Interviewer: The target is the protein ApaG from Alphaproteobacteria: MYRQTTHGIEVTARPEFLEDESAPEKSRWFWAYTIIIANHSERTVQLESRFWRITNAAGKVEEISGPGVIGEQPILTPGDSFQYTSGCPLDTESGTMFGHYIMRLADGNSLVVKIPPFSLDLPSKKRTLN

The starting minibinder is: MKEMPFYIKDGKEIRNNAFVAEDPDSDDGEPHVLNLYYYIDDDGVQIEKLYNETTDTVVKNDDYIKKLKKKIE

Modelled complex:
């Protein structure tokens, strides 16, 4: 479970390898990741933009930024949560992701809300017991 | 059978499938990360949008979207 709280805004990340969407013969490994954003603060925030840094097993870095997430800029009042799933293709069998969201406050100020670093790994083979 | 995550928009439970494919609205010939958002009502599967995560755009190709809808029905 990957989880981090910044300014009372909790971010949880749940990666999952998608074997059926992957093509190792074409050097493509694909993960879904589900992000859960929970507002435990007393302030209303709007998710304005995202930033991601993605590093593959060879050390190649890709950085992505853009407005919102999934084409949405959700408004979270105190106690609200929002979750979404997106995908990350890699050209190696593993990697890492981390980043942040910019959250807009009602007064026009912003918060930087961190996304916990998480690993993109292949699942273990089915366990064989003694 | 793992439950898929969803969010609420306008009273609807929005679900999604993320996948890698060529975007028919793009001419670059490269694979993109696409995300099909949908909900289920009394009439069946209703498509909310097809989103290109790589380009941050909404895919508008109706024939392709109908094809994807059939796959999840």

All structures and binding outcomes here are computed predictions, not measurements. What does V to Y at position 20 do?

Designer: The binder's V20, on its second strand, rests against target R28 and F30. The mutation is a predicted gain and becomes the incumbent, the design that later rounds build on. Y20 keeps both contacts, reaches target P89 and makes a backbone hydrogen bond to target E21. The larger ring probably covers this patch more fully.

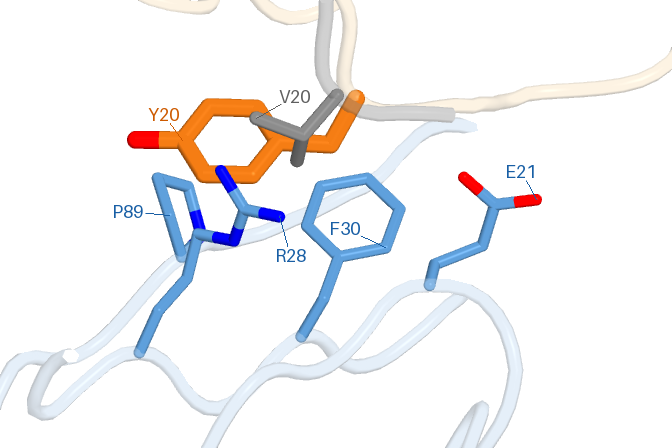
V to Y at position 20, with the old side chain gray, the new one orange and target E21, R28, F30 and P89 blue. Each close-up shows one of several predicted models, with close polar atoms joined by dashes; only those that persist from model to model count as bonds in the text.

Interviewer: What about K to Y at position 9, N to H at 16 and Y to I at 51?

Designer: Binder K9 forms a salt bridge with target E72, N16 hydrogen-bonds to the target's T85 backbone, and Y51 lies against target I70 and G71. This variant is predicted to bind far worse. It has no reliable placement, so the blame cannot be divided.

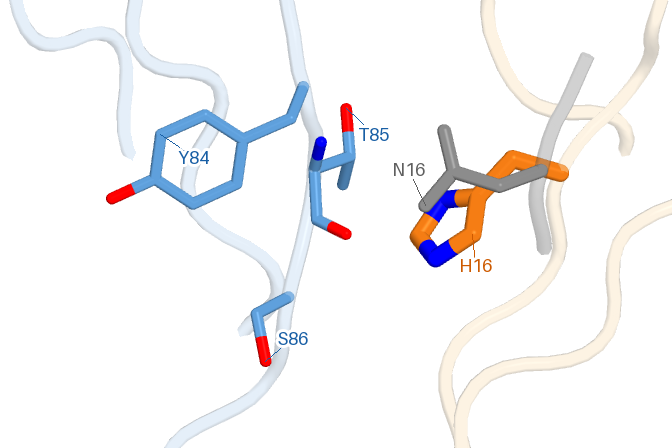
N to H at position 16, beside target Y84, T85 and S86.

Interviewer: And F to Q at position 6?

Designer: This binder loop residue only grazes target Q83. Predicted binding is about the same, so the incumbent stays. Glutamine also just brushes Q83, suggesting that neither side chain contributes much.

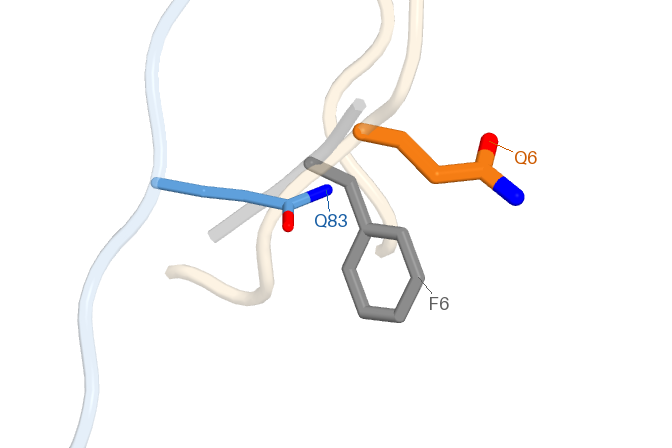
F to Q at position 6, beside target Q83.

Interviewer: How does K to W at position 49 fare?

Designer: Binder K49, on the fourth strand, hydrogen-bonds to the target backbone at I70 and G71 and pairs with E72. The result is a predicted loss. Tryptophan leans on target G71 but makes none of those polar bonds, which probably need lysine's charged tip.

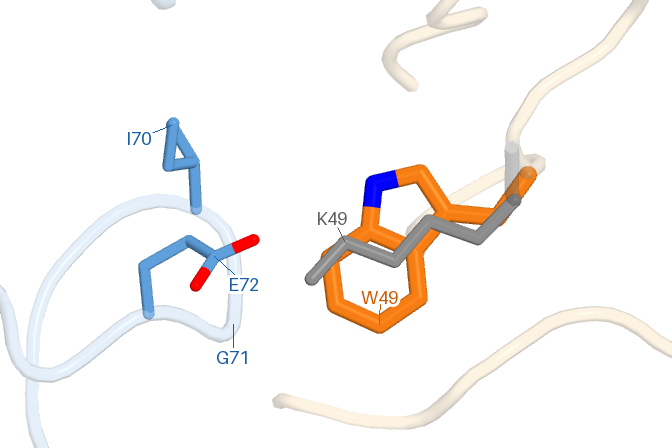
K to W at position 49, with target I70, G71 and E72.

Interviewer: What about K to R at position 9, P to L at 31 and V to T at 33?

Designer: Binder K9 pairs with target E72, P31 skims target R28, and V33, on the third strand, sits against target F30, G87 and P89. The combination is predicted to bind worse. R9 keeps the salt bridge and L31 settles against R28, but T33 loses P89. A hydroxyl may suit that nonpolar patch poorly, though this round doesn't isolate it.

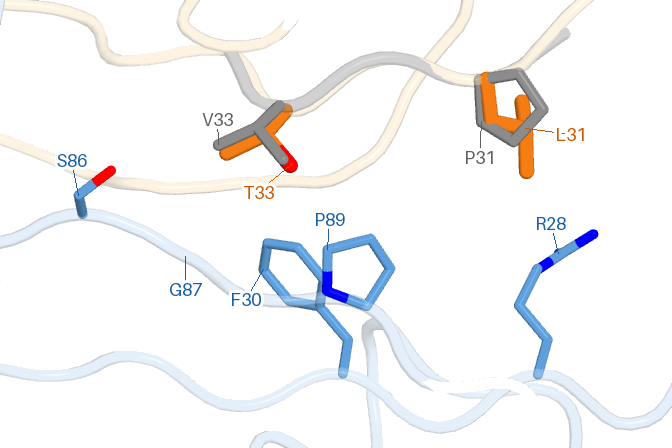
V to T at position 33 and P to L at 31, with target R28, F30, G87 and P89.

Interviewer: And F to R at position 19, P to L at 31 and Y to F at 37?

Designer: Binder F19 contacts target E21, P31 lightly touches target R28, and Y37 rests on target I70. Together they give a predicted gain, and all three are carried forward. R19 only brushes target E21 and F30, L31 fits against R28 while binder Y20 lets go of it, and F37 keeps I70. Better nonpolar packing is plausible, but no single mutation can take the credit.

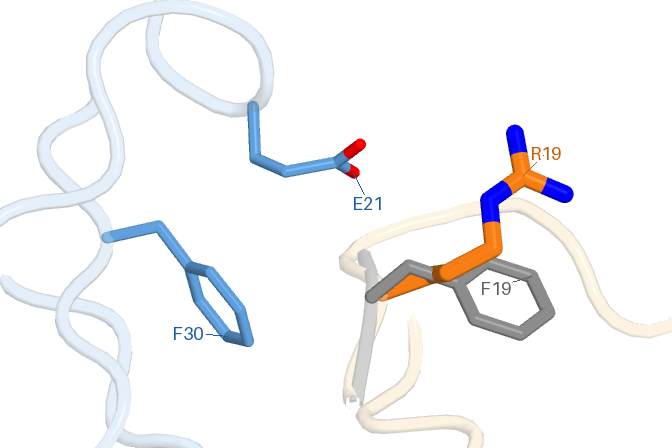
F to R at position 19, near target E21 and F30.

Interviewer: What comes of N to H at position 35, E to D at 53 and D to M at 56?

Designer: Binder N35 grazes target I70, T85 and S86, E53 hydrogen-bonds to target S86, and D56 forms a salt bridge with target R50. This round is a predicted loss. H35 gains hydrogen bonds to T85 and S86, D53 takes over R50, and M56 meets target P67. However, binder Y7, V33 and K49 each lose a contact, which may outweigh the additions.

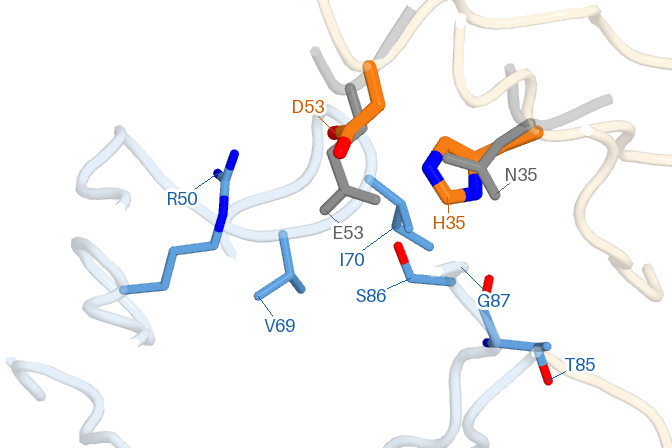
N to H at position 35 and E to D at 53, with target R50, I70, T85 and S86.

Interviewer: What about R to P at position 19?

Designer: Binder R19 has only glancing contact with target E21 and F30. Proline brings a large predicted loss, with no dependable bound structure. It lacks a backbone NH and restricts the chain's angles, so it probably distorts the strand carrying binder Y20.

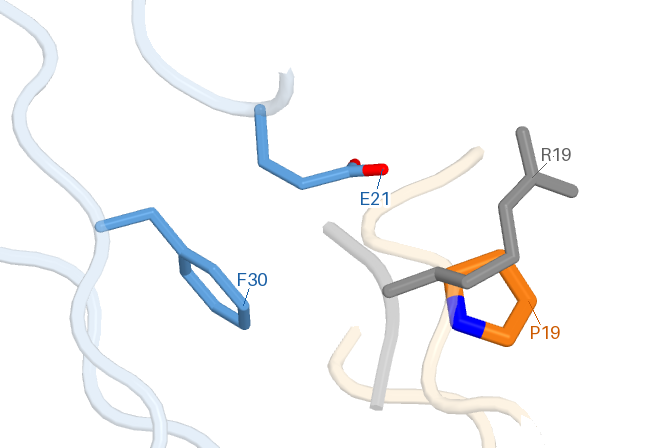
R to P at position 19, near target E21 and F30.

Interviewer: And V to N at position 33, F to I at 37 and D to H at 56?

Designer: Binder V33 covers target F30, G87 and P89, F37 touches target I70, and D56 pairs with target R50. The variant is predicted to bind far worse, and its position on the target is uncertain. Altering two nonpolar contacts while removing a charge may be too much at once.

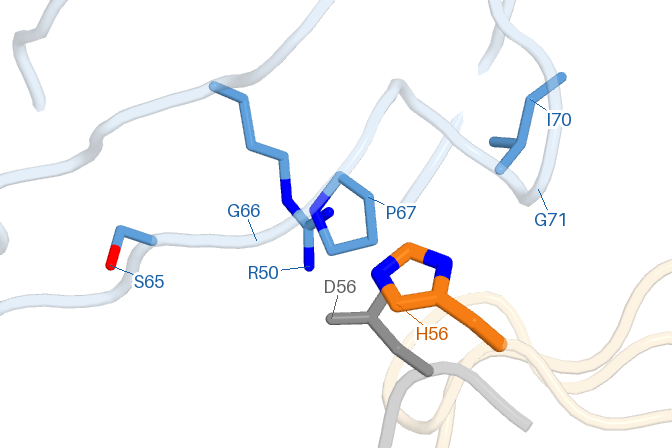
D to H at position 56, laid onto the earlier design's pose, near target R50 and P67.

Interviewer: What does Y to T at position 51 do alone?

Designer: Binder Y51 reaches from the fourth strand to target I70 and G71. A predicted loss follows. Threonine makes no consistent contact with the target, probably because it is too short to span the gap.

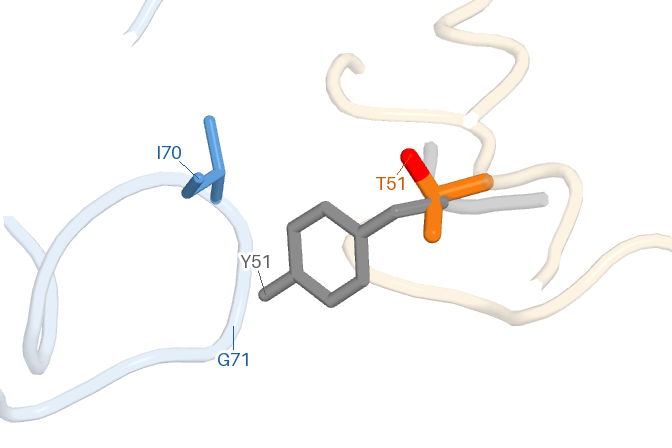
Y to T at position 51, with target I70 and G71.

Interviewer: And P to Y at position 5?

Designer: This binder loop proline rests on target T34 and Q83. The prediction is essentially unchanged, and proline stays. Tyrosine merely skims Q83, so the packing here seems dispensable.

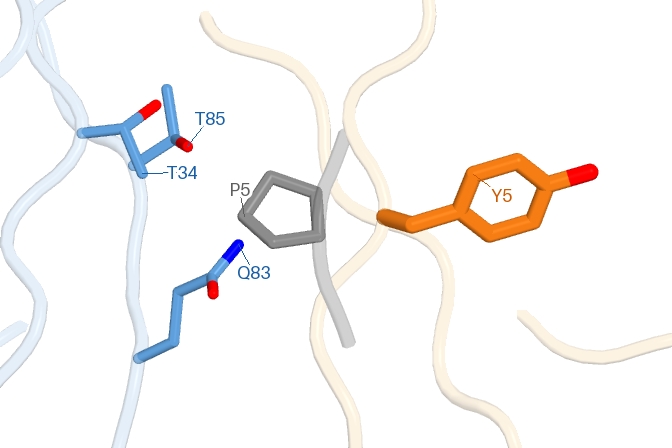
P to Y at position 5, with target T34, Q83 and T85.

Interviewer: How about E to V at position 3, Y to V at 20 and V to R at 33?

Designer: Binder E3 has no lasting contact. Y20 bonds to target E21 and shares target F30 and P89 with binder V33, which also meets target G87. The predicted loss is large, and no trustworthy complex emerges. Valine at 20 undoes an earlier predicted gain, and arginine at 33 probably forces bulk and charge into a nonpolar site.

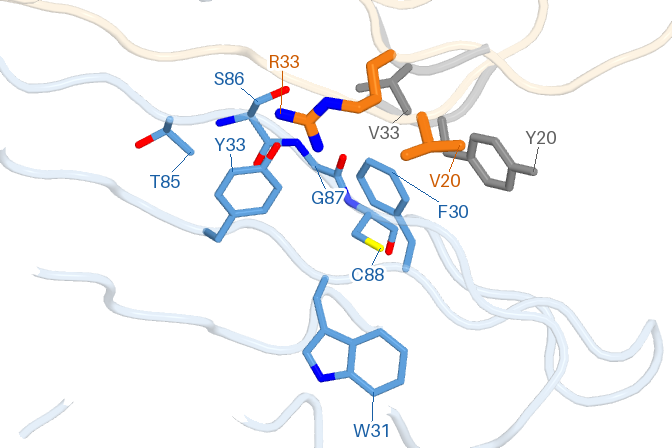
V to R at position 33 and Y to V at 20, laid onto the earlier design's pose, near target F30, S86 and G87.

Interviewer: What about K to Y at position 2, Y to W at 7 and Y to L at 51?

Designer: Binder K2 makes no stable contact, Y7 on the first strand touches target I70, E72 and F82, and Y51 covers target I70 and G71. This design is predicted to bind worse. Y2 stays unengaged, W7 loses E72 and L51 loses G71. The original tyrosines may fit better, though their effects aren't separated here.

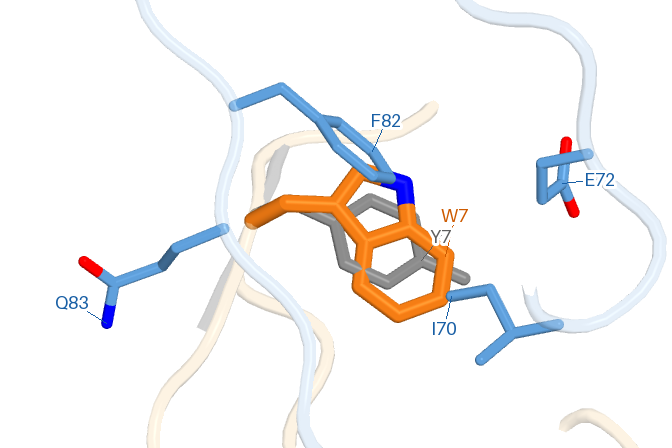
Y to W at position 7, with target I70, E72, F82 and Q83.

Interviewer: And E to K at position 53?

Designer: Binder E53, in a loop, hydrogen-bonds to target S86. Reversing its charge gives a large predicted loss and leaves no reliable pose. Lysine cannot accept a hydrogen bond as glutamate does, and the nearby target R50 may repel it.

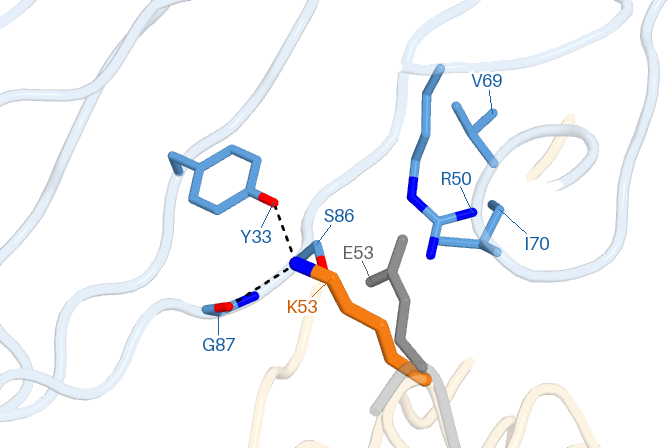
E to K at position 53, with target R50, I70, S86 and G87.

Interviewer: What happens with M to I at position 4, Y to T at 7 and V to N at 33?

Designer: Binder M4 has no regular partner, Y7 meets target I70, E72 and F82, and V33 meets target F30, G87 and P89. The variant is predicted to bind far worse. I4 grazes target Q83, T7 keeps F82 and bonds to the Q83 backbone, and N33 bonds to the G87 backbone. These hydrogen bonds apparently cannot replace the lost packing.

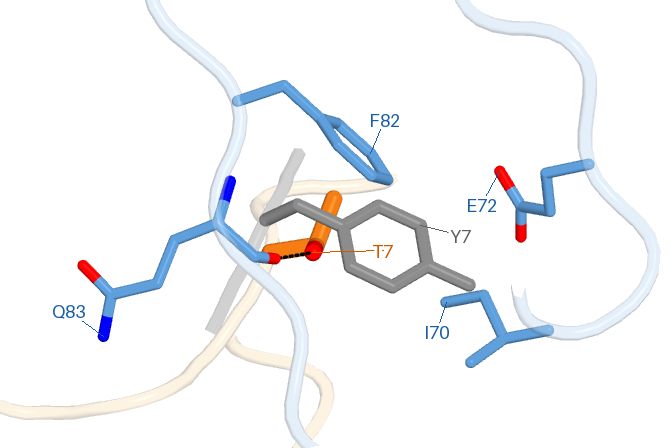
Y to T at position 7, with target I70, E72, F82 and Q83.

Interviewer: And A to L at position 18?

Designer: Binder A18, on the second strand, touches target F30 and S86. The mutation is a large predicted gain and becomes the incumbent. The leucine contacts the target's own L18, along with A32, S86 and G87, probably filling space that alanine leaves empty. Binder E53 adds a hydrogen bond to the target's G87 backbone and D56 reaches target P67, while binder N16 loses its bond to target T85.

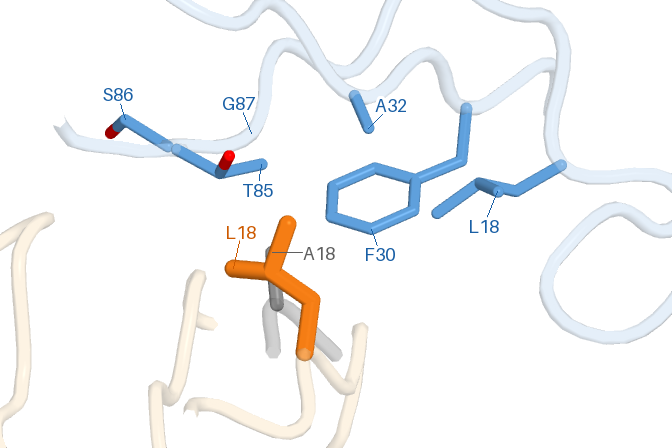
A to L at position 18, with target L18, F30, A32, S86 and G87.

Interviewer: Which design comes out best overall?

Designer: This incumbent, which is predicted to bind far better than the start. It carries A to L at position 18, F to R at 19, V to Y at 20, P to L at 31 and Y to F at 37.

Its sequence is: MKEMPFYIKDGKEIRNNLRYAEDPDSDDGELHVLNLFYYIDDDGVQIEKLYNETTDTVVKNDDYIKKLKKKIE

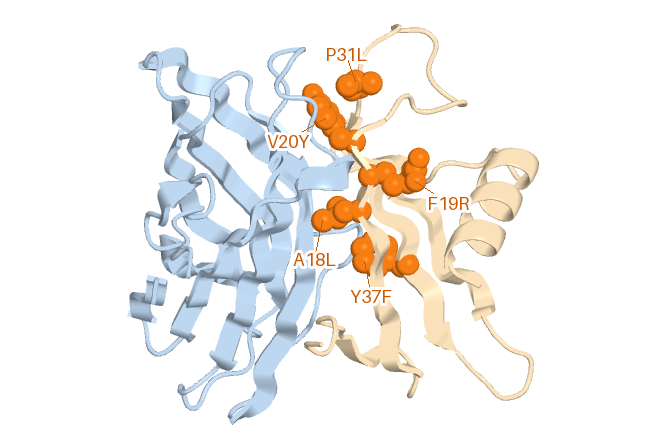
The final complex, with the target pale blue, the binder pale orange and side chains that differ from the start as orange spheres.

Interviewer: What does this target want from a binder?

Designer: The predictions favor nonpolar coverage of the target surface around F30, A32, G87 and P89. On the binder, that means leucine at 18, tyrosine at 20 and probably a small hydrophobic residue such as valine at 33. Around target I70, they favor aromatic rings at binder positions 7, 37 and 51, with the clearest evidence for Y51.

They also favor complementary polar partners: binder K49, and probably a positive residue at 9, facing target E72, binder E53 bonding to target S86 and G87, and probably binder D56 facing target R50. Binder loop positions 5 and 6 look tolerant.

The predictions argue against proline in the binder's strand at 19, a positive charge at 53, tryptophan at 49 and a short side chain at 51. Every variant with a polar or charged residue at 33 is also a predicted loss, although each carries other mutations too.